Researcher: The target is UPF0235 protein A3I40_04020 from the Parcubacteria group, possibly one domain of it: MKISVKVRTGAREEGVEEIDDNSFLVRVKAEPIDDKANKALLRVLARYFQVTPSVIKIIHGRSSKHKLIDVPLDNGQL

The starting design is an antibody Fv: VH: QVQLVESGGGLIQPGGSLRLSCAVSGFTFSKYNMTWVRQAPGKGLEWVSVISQYGVIKYADSVVGRFTISRDNSKNTLYLQMNSLRAEDTAVYYCASFIPSVFVGKPGAYWGQGTLVTVSS VL: DIQMTQSPSTLSASVGDRVTITCRASQSVSDLLAWYQQKPGKAPKLLIYDADKLESGVPSRFSGSGSGTEFTLTISSLQPDDFATYYCQQLDVNAPYTFGQGTKVDIK

Here is the predicted structure of the unmutated complex.
């Protein structure tokens, strides 16, 4: 599943909001330092989609607030 | 008002099969992650399985390969297919919801009353 | 699997007492921990999620704290309605969502 994500850093509360088909606004508490914000983003998305964080891949926009992300829906199995 | 109603429990011999159902009303079922939790008589809670709104599935080690969780969003129903049943599967089986919100999920916000499964010779 | 160990397994307390229950994880679960109350013959009831967030409708005498491997549930002034069994559950997506073994709070 490929999704479009807009990231808001420095938020009070973390969360995921679907704003359109496969388009999400994600709030993270982490500061806008790319590596920390991206790690927080993957953790938040993993919890939302119920998959392991390591299977989620940032395809495009790793240094941007606007990202294209691949979320494999078959890799959350135990 | 939210309602989760389990059914399909009963007495079964070891090696048998049962299918549990959980009928849901009072919220948009397709937007919720759903879970099964069991409790053996006089014992603690044991997580069994989860199915996400996107169909991602996880199982406890004690049931993997024997139990299958599924959902039918058109019927607002969660299922648990239990095969190769053992005496240690004897428990009350609860269905419960995760609330999918702008927050990163609340576990166990809504619960059914449970259905008893007894596996005995 | 992540083992969740609650202590004590049973405690006796009087109305008005401050009650503290602990839950220890075998590895870090960050703040991904929930607390439940269960009374005999009833389904569990969510009290606390994300370690310290109070569920809607739960009395403010309940509070949660901790992160990583050690967590506490506190009842600031025990009420008659609070005699029950309490469970923690960790929700790290990398592992099965295991419960603690439970803590029974009995009247003294």

How does it sit?

Modeller: Every structure and binding outcome here is computed, and none is measured in an assay. Numbering is sequential along each chain. Binder residues carry HC or LC for heavy or light chain, and the rest are the target's.

The Fv sits around the helix bearing R47 and Y48. HC Y54 lies against M1, Y48, F49 and L73, with HC V56 nearby on V51 and L73. LC D50 forms a salt bridge with R47, as HC K31 does with E18. HC Q53 hydrogen-bonds to Y48, and LC Y97 to Q50. This design is our first template.

Researcher: Is HC K58->V/HC V102->M/LC V93->N harmful or helpful?

Modeller: Harmful, the prediction says. LC N93 gains a hydrogen bond to the R43 backbone, but HC M102 loses the valine's backbone pairing with V16, HC V58 gives up G76, and HC F98 leaves Q50. The losses may outweigh the gain.

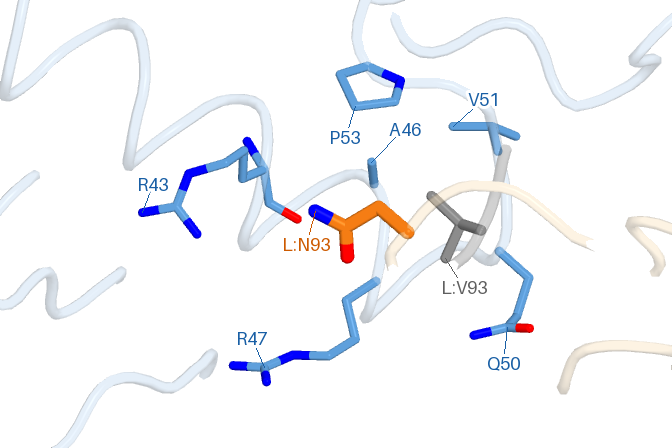
LC V93->N near target R43, A46, R47 and P53, with the old side chain gray, the new one orange and target residues blue. Throughout, dashed lines are the polar contacts of just the one model drawn; the description keeps to bonds found in a majority of the models.

Researcher: If HC S52->Y/HC S101->D were the only difference from the template, would binding stay the same?

Modeller: No, predicted binding falls sharply. HC S52 sits against Q50, and HC S101 grazes V16 and Y48. Tyrosine may be too bulky, or the new charge unwelcome, but the mutant cannot be placed reliably enough to tell.

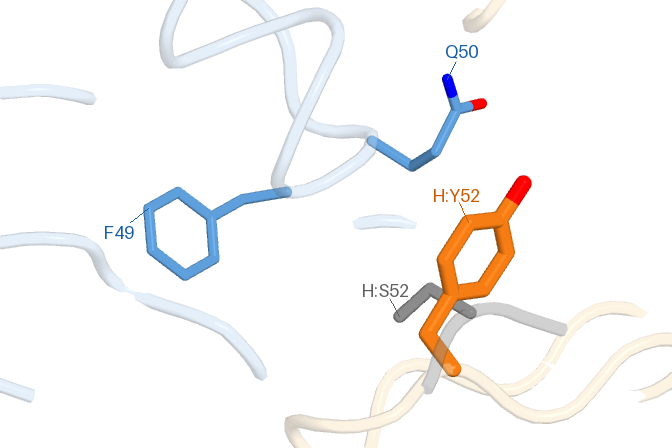
HC S52->Y with target F49 and Q50.

Researcher: How does HC G105->Q/LC N94->S stack up against the template?

Modeller: Ahead in predicted binding, so it becomes the template. The contacts don't explain why: HC Q105 has no lasting contact where glycine brushed R47, and LC S94, like the asparagine, only skims T52 and P53.

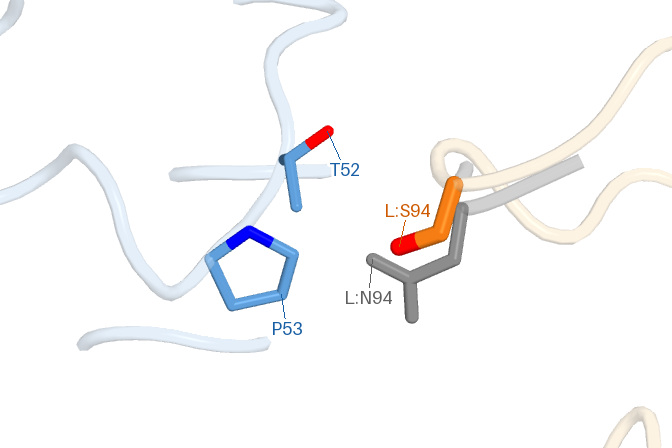
LC N94->S beside target T52 and P53.

Researcher: Does HC F103->Y/LC K53->D hurt or help?

Modeller: It is predicted to hurt badly. HC F103 grazes E14, G15 and V16, whereas tyrosine settles against E13, E14 and R27. LC D53 loses the lysine's faint contact with E13. An acid may be unwelcome near those glutamates, though either mutation could be responsible.

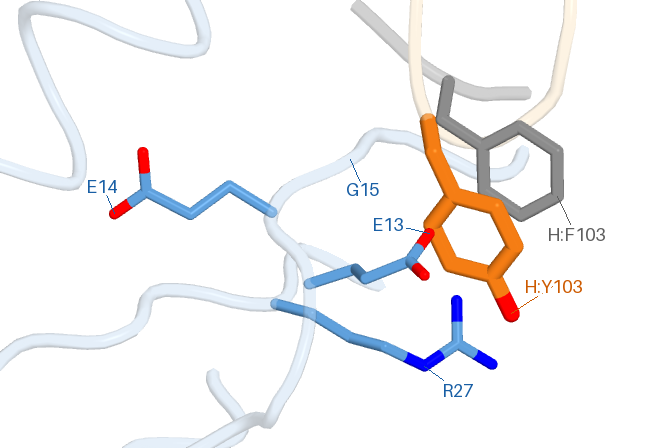
HC F103->Y with target E13, E14, G15 and R27.

Researcher: Would HC F103->V/LC A95->R leave binding unchanged?

Modeller: No, it is expected to increase, and both mutations enter the template. HC V103 rests against Y48, and HC S101 gains a hydrogen bond to R47. The smaller side chain may let the loop settle onto the helix. LC position 95 has no stable contact before or after.

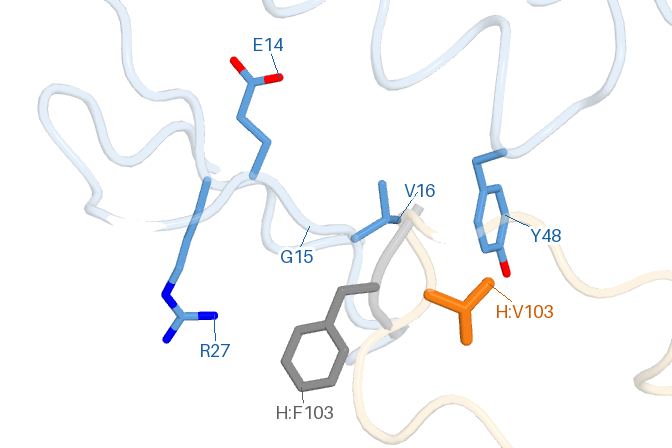
HC F103->V with target E14, G15, V16 and Y48.

Researcher: How does HC Y32->A/HC F98->W/LC L91->N compare?

Modeller: Its predicted binding is stronger, making it the new template. HC W98 lies on Q50 as phenylalanine did, and the other two positions stay clear of the target. Elsewhere, HC V104 gains packing against R47 and Y48, and HC Q105 hydrogen-bonds to R47. Hydrogen bonds from HC Y54 to Y48, HC S101 to R47 and HC V102 to V16 disappear.

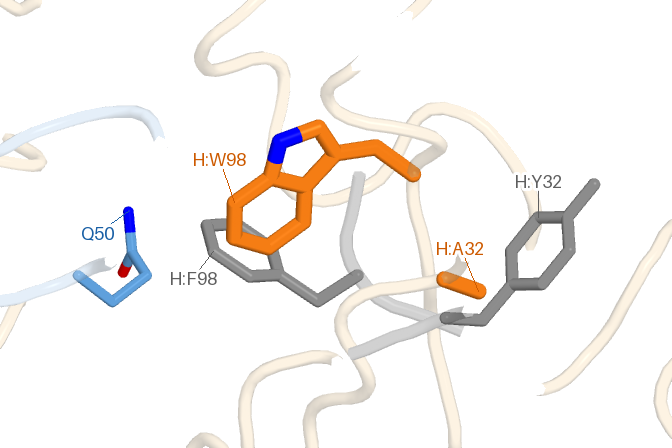
HC F98->W and HC Y32->A, with target Q50.

Researcher: Is HC Y54->F/HC V56->M/LC Y97->K helpful or harmful?

Modeller: Very harmful, by the prediction. Each new residue keeps its predecessor's contacts, and HC M56 adds N75. However, HC S52 leaves Q50, while HC Q53 and HC P100 lose their hold on Y48. The changed shapes may unsettle their neighbours.

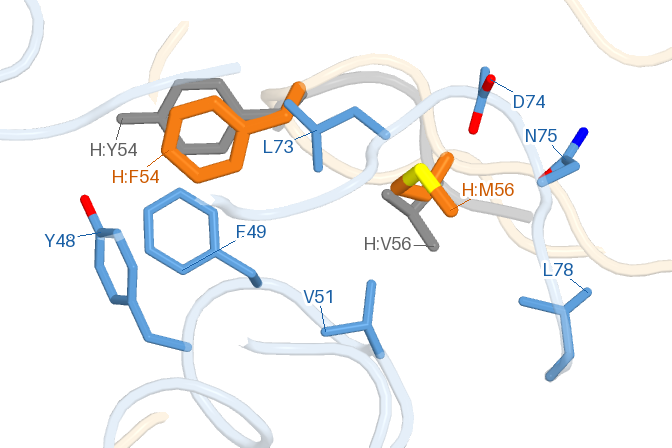
HC Y54->F and HC V56->M near target Y48, F49, V51 and L73.

Researcher: With only HC N33->Y/HC Q105->Y changed, does binding hold steady?

Modeller: No, modelled binding drops steeply. HC Y33 hydrogen-bonds to the Y48 backbone, where asparagine hardly reached, and HC Y105 bonds to the R47 backbone, replacing glutamine's bond to that residue. But HC W98 loses Q50 and HC V104 loses G15, so the added rings may crowd the site.

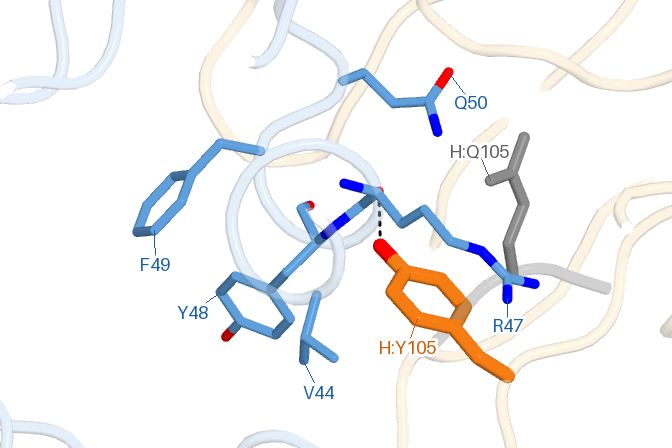
HC Q105->Y with target R47 and Y48.

Researcher: Where does HC A32->Y/HC W98->F stand against the template?

Modeller: Roughly level in predicted binding, so the template stays. Either ring at HC position 98 covers Q50. HC V102 regains V16 and HC Y54 its bond to Y48, while HC V104 and HC Q105 loosen on the helix. Since undoing these mutations costs little, their companion LC L91->N probably supplied the earlier gain, indirectly.

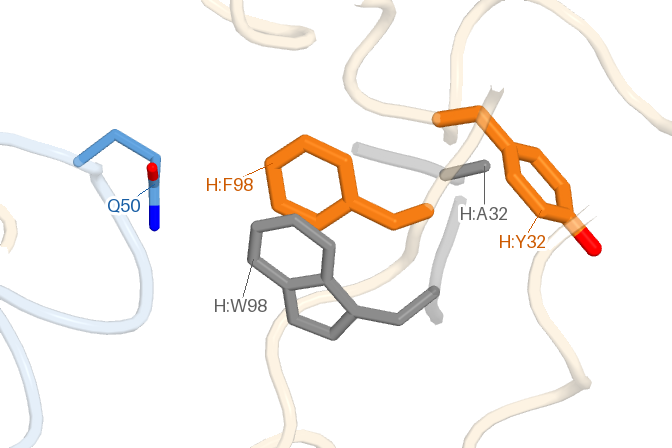
HC W98->F and HC A32->Y, with target Q50.

Researcher: Does HC V56->S/LC D50->Q help or hurt?

Modeller: The prediction is that it hurts a great deal. HC S56 hydrogen-bonds to the F49 backbone but gives up V51. Neutral LC Q50 loses the salt bridge to R47, and the one between HC K31 and E18 also breaks. New hydrogen bonds apparently cannot replace that charge pairing and nonpolar packing.

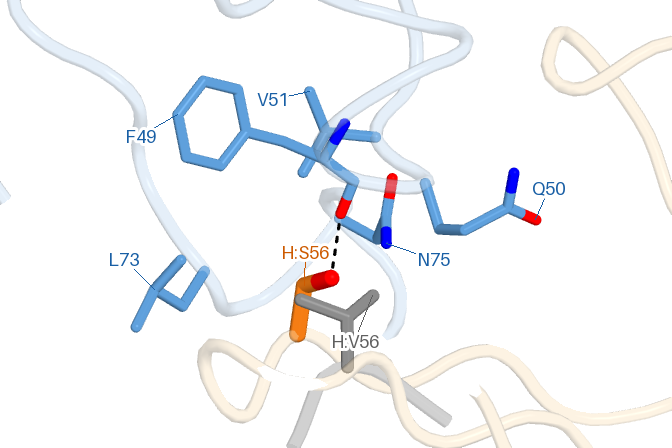
HC V56->S near target F49, V51 and L73.

Researcher: If HC Y54->H/HC P100->F were the only change, would binding be the same?

Modeller: No, it is computed to be much weaker. The smaller, more polar HC H54 no longer reaches M1, and HC F100 scarcely meets Y48, where proline fitted closely. HC Q53 and HC V104 lose contacts too, perhaps because proline helps hold the loop's shape.

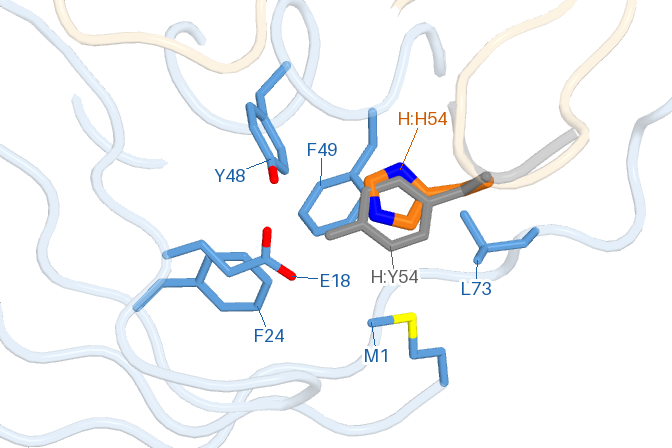
HC Y54->H with target M1, Y48, F49 and L73.

Researcher: How does HC N33->D/HC Q105->G/LC R95->A measure up?

Modeller: Far behind in predicted binding. HC D33 gains a hydrogen bond to Q50, but HC W98 loses that residue, and HC G105 has no side chain to hold R47. LC position 95 remains out of contact. Both mutants at HC position 33 displace the tryptophan's packing, hinting that asparagine fits better, though neither isolates it.

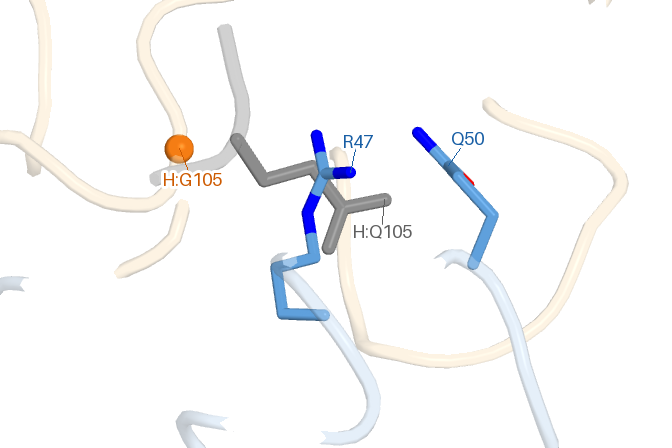
HC Q105->G with target R47 and Q50.

Researcher: Is LC S94->Y/LC Y97->Q harmful or helpful?

Modeller: Strongly harmful, as modelled. LC Y94 presses on T52 and P53, which serine only brushed, but the shorter LC Q97 loses the hydrogen bond to Q50. HC V104 also comes away from G15, R47 and Y48, suggesting a shift across the interface.

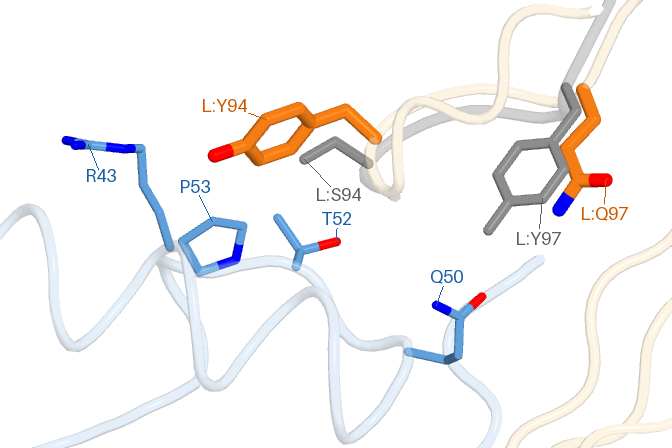
LC S94->Y and LC Y97->Q near target Q50, T52 and P53.

Researcher: Would binding stay the same with HC Y54->L/HC P100->G/LC V93->A?

Modeller: No, a large decrease is predicted. Smaller residues replace those covering the M1 patch, Y48, and A46 with R47, and glycine adds flexibility. Lost packing is plausible, but the mutant's placement is too uncertain to read its contacts.

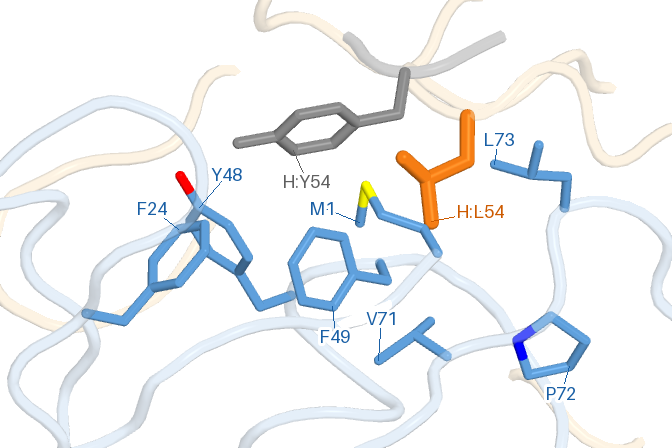
HC Y54->L with target M1, Y48, F49 and L73.

Researcher: How does HC Y54->L/HC S101->T fare against the template?

Modeller: Far behind on expected binding. HC L54 keeps M1, F49 and L73 but loses Y48, as does HC T101, where serine touched it lightly. HC Q105 also loses its bond to R47. Tyrosine's full shape may matter at HC position 54, although every replacement comes with other mutations.

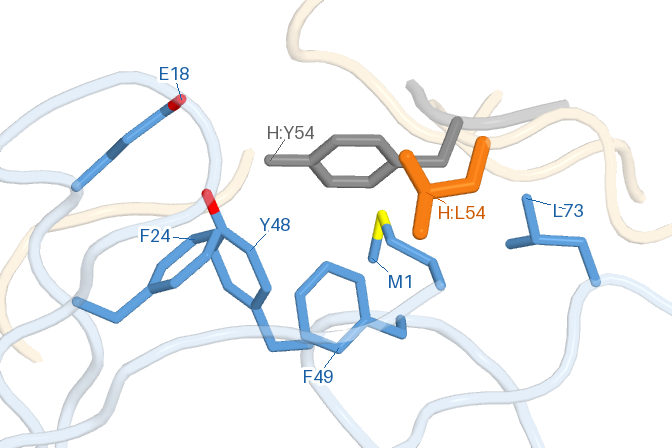
HC Y54->L among target M1, Y48, F49 and L73.

Researcher: Which design comes out best overall?

Modeller: The template carrying HC Y32->A/HC F98->W/HC F103->V/HC G105->Q/LC L91->N/LC N94->S/LC A95->R. Its predicted binding is far better than the start's, with a confidently modelled interface: VH: QVQLVESGGGLIQPGGSLRLSCAVSGFTFSKANMTWVRQAPGKGLEWVSVISQYGVIKYADSVVGRFTISRDNSKNTLYLQMNSLRAEDTAVYYCASWIPSVVVQKPGAYWGQGTLVTVSS VL: DIQMTQSPSTLSASVGDRVTITCRASQSVSDLLAWYQQKPGKAPKLLIYDADKLESGVPSRFSGSGSGTEFTLTISSLQPDDFATYYCQQNDVSRPYTFGQGTKVDIK

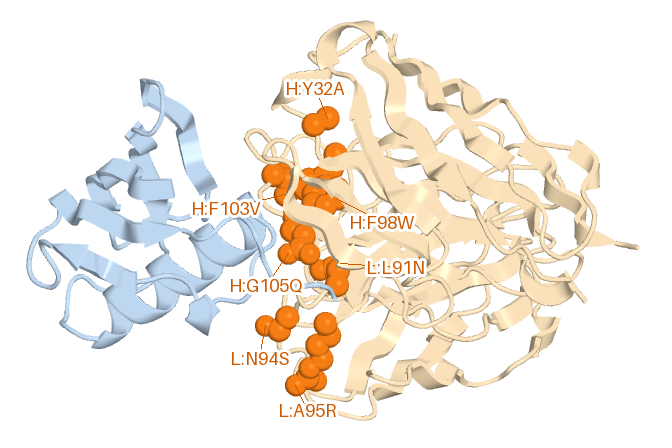
The final complex, with the target pale blue, the binder pale orange and side chains that differ from the start as orange spheres.

Researcher: What does this target want from a binder?

Modeller: The predictions favor a close fit around R47, Y48 and Q50. R47 takes an acid at LC D50, a hydrogen-bonding side chain at HC Q105, and nonpolar packing from LC L32, LC V93 and HC V104. Y48 suits compact HC P100 and polar HC Q53. Q50 takes small HC S52, a hydrogen bond from LC Y97, and phenylalanine or tryptophan at HC position 98. The patch around M1, F49, V51 and L73 favors aromatic HC Y54 and nonpolar HC V56, while E18 pairs with basic HC K31. Away from the target, LC N91 looks worth keeping.

With the caution that mutations come in groups, the predictions argue against tyrosine at HC positions 33, 52, 103 and 105, replacing HC Y54, HC P100 or LC Y97, and neutralizing LC D50. They also disfavor gaining a new hydrogen bond at the expense of established packing or salt bridges.